Biochemist: The target is a DUF5640 domain-containing protein from Bacteroidales: MSAVKKFGFLFLLTATMLAIPGCNKEENIVGTWSGYDPIEEISYTYTFNADGSYTLTGTEKGYNGNDGSVEFARFSEFGNYTFSKESSYLTMTGEKGVEVYKATISDKTLILSGIDVFITLTKQ

The starting nanobody, numbered sequentially along its chain, is: QVQLVESGGGLVQPGRSLRLSCAASGYINRLRKMAWYRQAPGKQRELVASISFFGNTYYADSVKGRFTISRDNGKNTVYLQMNSLKPEDTAVYYCNVSDKGYWGQGTQVTVSS

Structural biologist: All structures and effects on binding here are predictions, presumably reasonable but not measured.

Biochemist: Does Y58H+S98D make the association less stable?

Structural biologist: Yes, it is predicted to be less stable, so the starting design remains the parent, our best so far. Binder Y58 in CDR2 rests against target Y63, and S98 in CDR3 hydrogen-bonds to target E40. The mutant has no reliable placement, but histidine offers a smaller ring, and aspartate may repel E40.

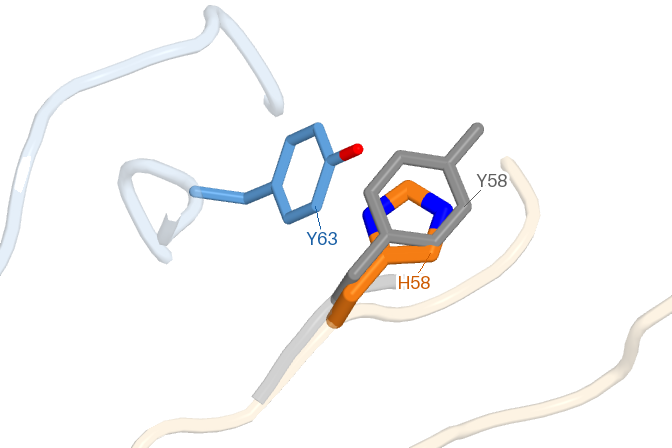
Y58H beside target Y63, with the old side chain gray, the new one orange and target residues blue. Here and below, any dashes link polar atoms that lie close in one sampled model; a bond that most other predictions lack is treated as absent in the text.

Biochemist: Is N29S+F53Y bad news for binding?

Structural biologist: No, the prediction is neutral, and the parent stays. In CDR1, serine keeps asparagine's contacts with target Y101 and V117. In CDR2, tyrosine still lies against target K96 and adds hydrogen bonds to the backbone of K96 and G97. Binder R30 loses its salt bridge to target E99, perhaps offsetting the gain.

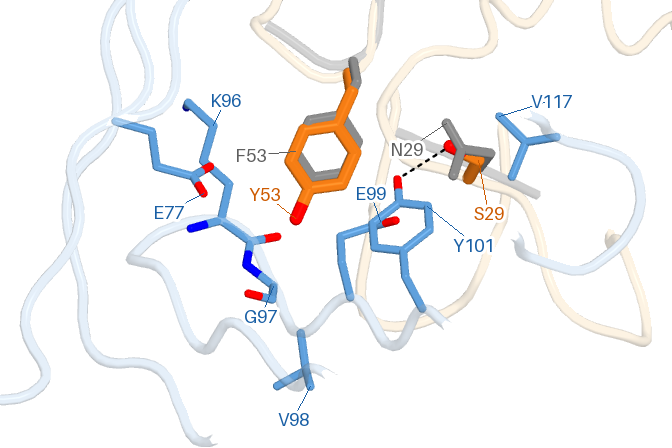
N29S and F53Y with target K96, G97, E99, Y101 and V117.

Biochemist: What is your verdict on F54M+Y58I?

Structural biologist: Very unfavourable; predicted binding falls sharply. The parent's F54, in CDR2, sits against target L56 and F75, while its Y58 meets target Y63. No dependable complex emerges for the mutant. Both replacements are hydrophobic, so a flat ring may matter at one or both sites.

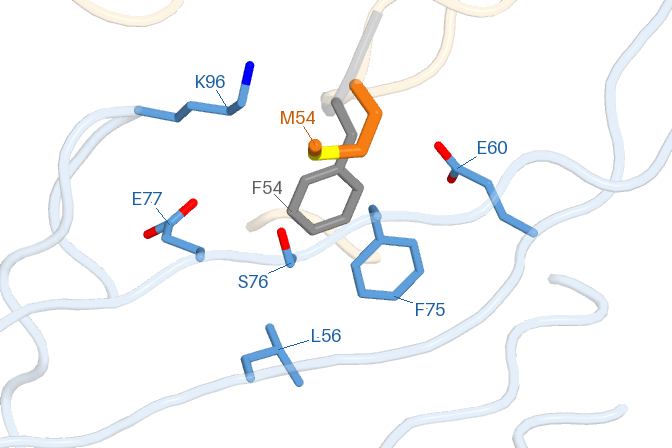
F54M near target L56, F75 and K96.

Biochemist: Can I order S52D+N56S without worrying about losing binding?

Structural biologist: No, binding is expected to drop steeply. Both CDR2 residues hydrogen-bond to target E60, and binder N56 also touches target A73. The mutant's position is uncertain, but aspartate would bring like charges together, and the shorter serine may not reach E60.

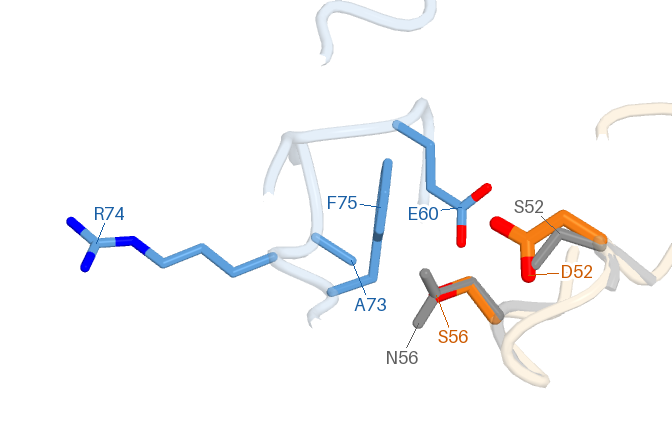
S52D and N56S laid onto the parent's pose, near target E60, A73 and F75.

Biochemist: Does L31Q+S52Q strengthen the binder's hold?

Structural biologist: No, the modelled hold is much weaker, with no clear binding mode. Binder L31 in CDR1 nestles against target Y44 and I119, a greasy patch that probably suits a polar amide poorly. At binder position 52, glutamine can still hydrogen-bond but may be too long to replace serine beside target E60.

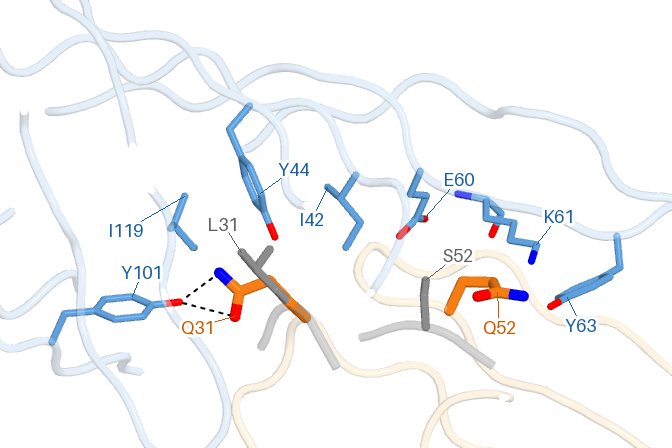
L31Q and S52Q with target I42, Y44, E60 and I119.

Biochemist: Is R30L+S52I better than the parent, worse or the same?

Structural biologist: Far worse, by prediction. Binder R30 in CDR1 forms salt bridges with target E77 and E99, and binder S52 donates a hydrogen bond to target E60. The mutant cannot be placed with confidence, and neither hydrocarbon side chain could supply those interactions.

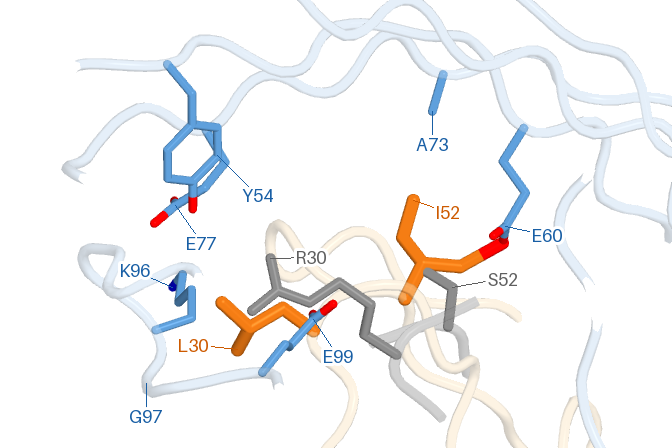
R30L and S52I among target E60, E77 and E99.

Biochemist: Does L31F+D99G make the association less stable?

Structural biologist: No, it is predicted to be more stable, and this becomes the parent. Binder F31 keeps leucine's contacts with target Y44 and I119 and reaches I42, L56 and F75 too, apparently filling the hydrophobic patch better. In CDR3, D99 only grazes target I39 and E40, whereas glycine drops the negative charge and hydrogen-bonds to E40 through its backbone. Either mutation, or both, could be responsible.

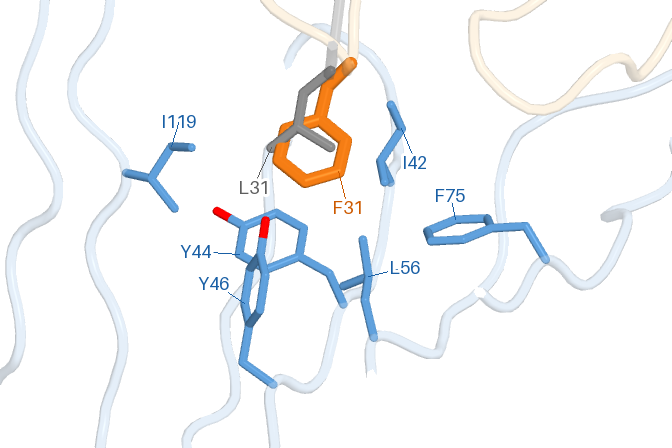
L31F among target I42, Y44, Y46, L56, F75 and I119.

Biochemist: Is Y27F+F54P bad news for binding?

Structural biologist: Yes, predicted binding suffers badly, and no convincing pose remains. Binder Y27 in CDR1 hydrogen-bonds to target E99 and Y101, and phenylalanine lacks its hydroxyl. Proline at binder position 54 removes the ring lying against target L56, F75 and K96, and may also distort the loop.

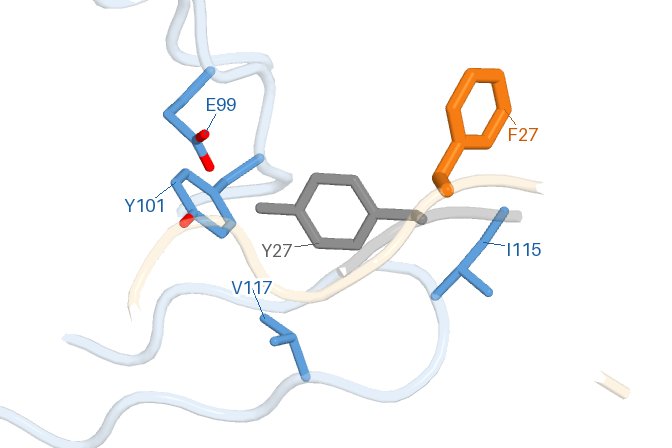
Y27F laid onto the parent's pose, near target E99, Y101 and V117.

Biochemist: What is your verdict on K33V+F54L?

Structural biologist: Strongly unfavourable; computed binding plunges. Binder K33 in CDR1 hydrogen-bonds to the backbone of target K61, which valine's side chain cannot do. Leucine, like methionine and proline, may be a poor substitute for the binder's F54 ring. That is tentative, since each comes with another mutation and none gives a trustworthy structure.

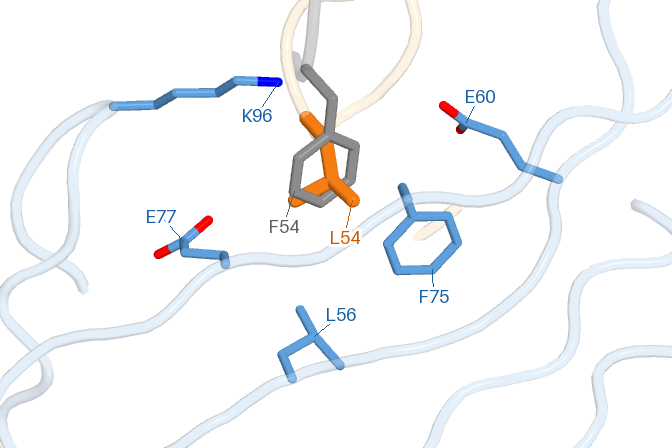
F54L near target L56, F75 and K96.

Biochemist: Can I order F54Y+Y102W without worrying about losing binding?

Structural biologist: Yes, binding is expected to improve, making this the new parent. Binder Y54 keeps a ring against target F75 and K96, trades L56 for E60 and adds a hydrogen bond to E77. In CDR3, the larger W102 settles against target D116, which tyrosine only brushes in the previous parent. Binder N29 also regains its hydrogen bond to target Y101, and K33 forms a salt bridge with target E40. The two mutations' contributions cannot be separated.

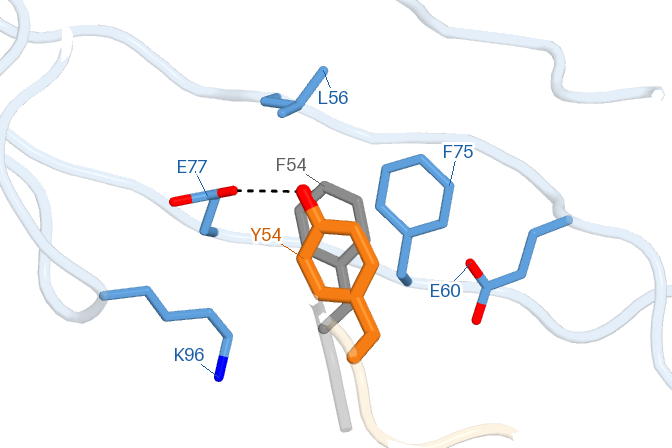
F54Y with target L56, E60, F75, E77 and K96.

Biochemist: Does R30H+N56Y strengthen the binder's hold?

Structural biologist: No, it is predicted to weaken greatly, leaving no well-defined complex. Histidine is shorter than arginine and mostly uncharged, so it probably cannot keep the salt bridges to target E77 and E99. Tyrosine may be too bulky where binder N56 meets target E60.

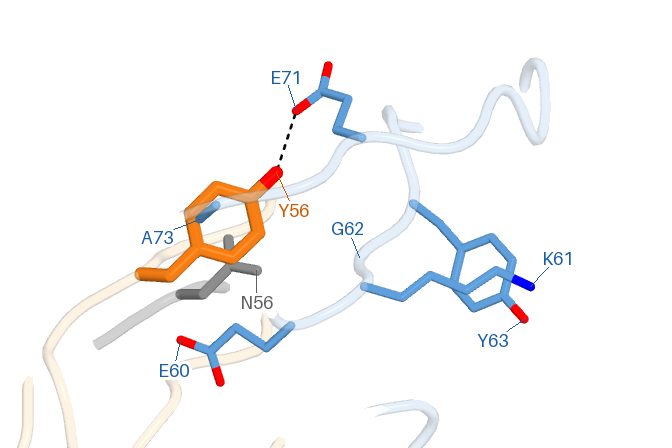
N56Y near target E60, Y63 and A73.

Biochemist: Is R30E+G99Y better than the parent, worse or the same?

Structural biologist: Worse in the prediction, and the binder shifts. Its residue 30 leaves target E77 and E99 for G114 and V117, plausibly through charge repulsion. Binder Y99 leans on target I39, where glycine only skims E40 in this parent. CDR2 picks up contacts, but binder Y27 and N29 lose hydrogen bonds to target E99 and Y101, respectively.

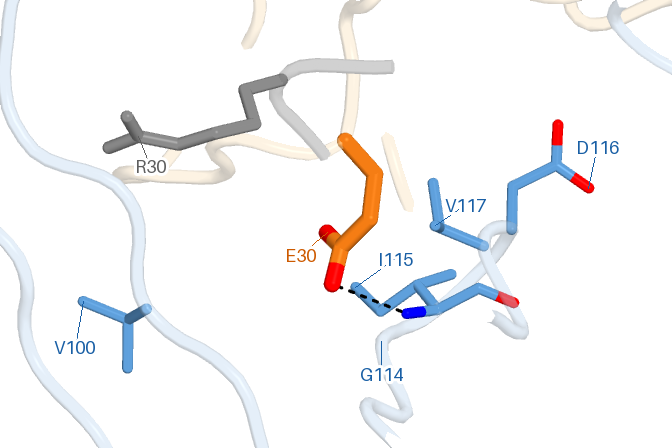
R30E with the parent laid onto the mutant's pose, near target G114, I115, D116 and V117.

Biochemist: Does F31V+G99P make the association less stable?

Structural biologist: Yes, much less stable as modelled. Binder F31 spans target I42, Y44, Y46, L56, F75 and I119, and valine seems too small for that role. The binder moves, leaving both V31 and P99 against target E40, and its R30 loses the salt bridge to target E77. Proline also lacks glycine's flexibility and backbone NH, so either change could contribute.

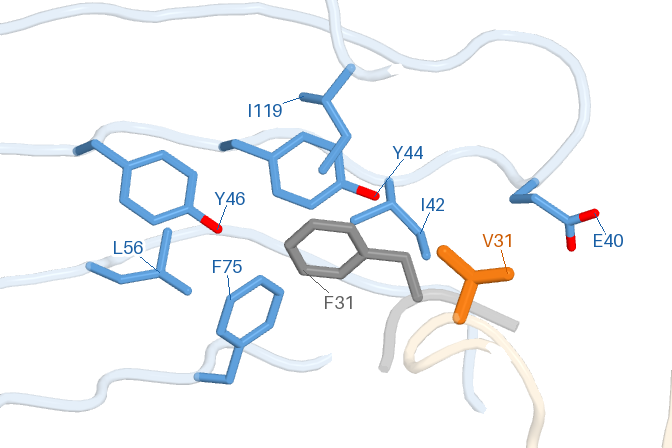
F31V with target E40, I42, Y44, Y46, L56, F75 and I119.

Biochemist: Is N29S+G99D bad news for binding?

Structural biologist: Yes, predicted binding suffers. Binder S29 still touches target V117 but loses the hydrogen bond to Y101. Binder D99 makes only marginal contact with target I39 and restores a negative charge near E40. Since N29S appears in an earlier neutral mutant, I suspect the aspartate.

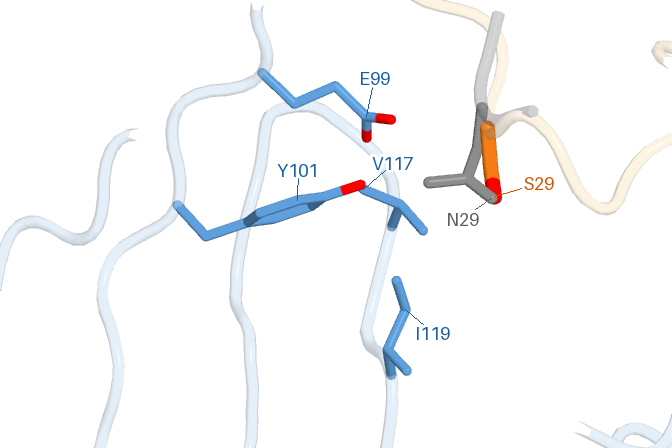
N29S near target E99, Y101 and V117.

Biochemist: What is your verdict on N29S+G55D?

Structural biologist: Neutral; predicted binding is about flat, so the parent stays. Binder S29 again keeps target V117 and lets go of Y101, while position 55 in CDR2 makes no lasting target contact with either residue. Elsewhere, binder Y27 gains contact with target V117, and K33 swaps target E40 for the backbone of K61. Serine seems tolerated, which further implicates G99D in the previous mutant.

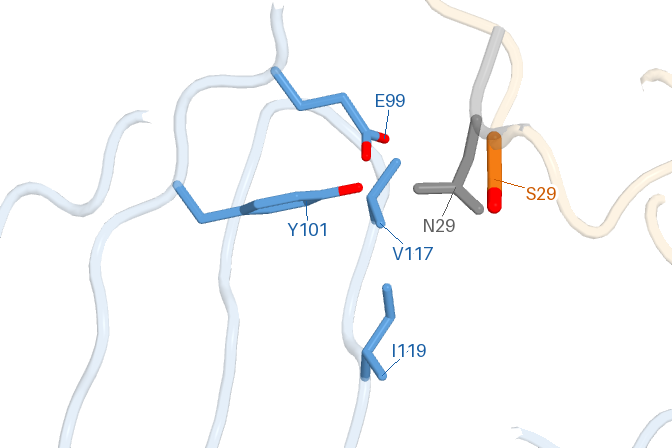
N29S beside target Y101, V117 and I119.

Biochemist: Can I order N29S+R32N without worrying about losing binding?

Structural biologist: Yes, binding is expected to improve, and this becomes the parent. Binder S29 keeps only target V117. In CDR1, R32's salt bridge with target E40 gives way to a faint touch from asparagine. Binder K33 again moves from target E40 to the K61 backbone, and Y27 lies against target Y101 and V117. The other N29S mutants show no gain, which points toward R32N, though the contacts do not really explain why.

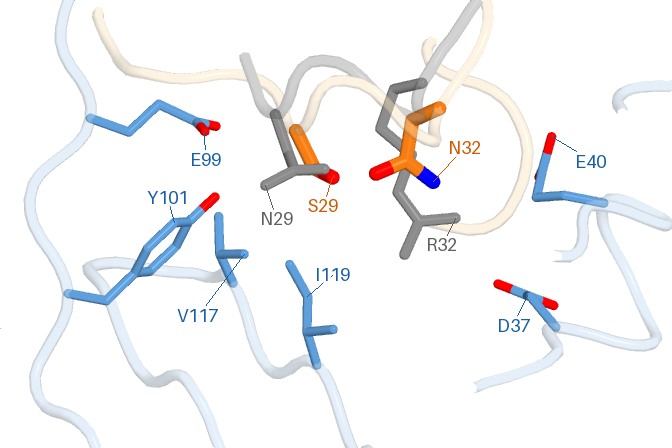
N29S and R32N with target D37, E40, Y101 and V117.

Biochemist: Which design is best overall?

Structural biologist: That one, carrying N29S+L31F+R32N+F54Y+D99G+Y102W. It is predicted to bind far better than the start, with moderate confidence in the interface: QVQLVESGGGLVQPGRSLRLSCAASGYISRFNKMAWYRQAPGKQRELVASISFYGNTYYADSVKGRFTISRDNGKNTVYLQMNSLKPEDTAVYYCNVSGKGWWGQGTQVTVSS

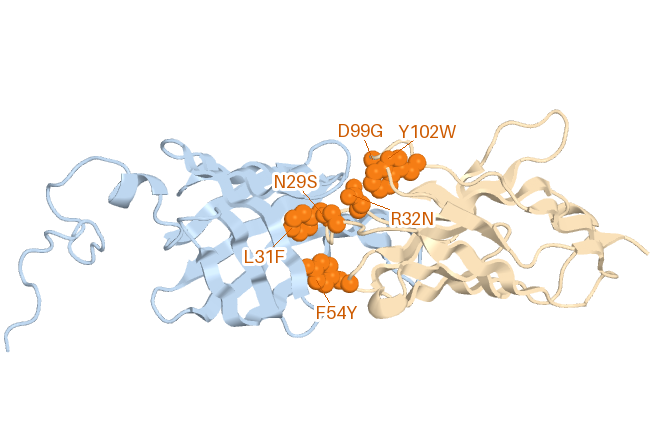
The final complex, with the target pale blue, the binder pale orange and side chains that differ from the start as orange spheres.

Biochemist: What does this target want from a binder?

Structural biologist: The predictions favor aromatic rings on its hydrophobic strands, surrounded by partners for its acidic residues. Binder F31 covers the patch around target Y44, F75 and I119, while binder Y54 lies on target F75 and hydrogen-bonds to E77. Binder Y58 meets target Y63, and W102 meets target D116.

Around those rings, they favor binder R30 bridging target E77 and E99, Y27 hydrogen-bonding to target E99 and Y101, and K33 reaching the target's K61 backbone. Small polar groups suit binder positions 52 and 56, beside target E60, and serine 98 and glycine 99 suit the space by target E40. Binder positions 29, 53 and 55 look more forgiving, and position 32 does not appear to need its salt bridge.

They disfavor negative charge at binder positions 30, 52, 98 and 99, small or polar residues at 31, nonaromatic residues at 54 and extra bulk at 52 or 56. Because the mutations come in pairs, each of these preferences is an inference.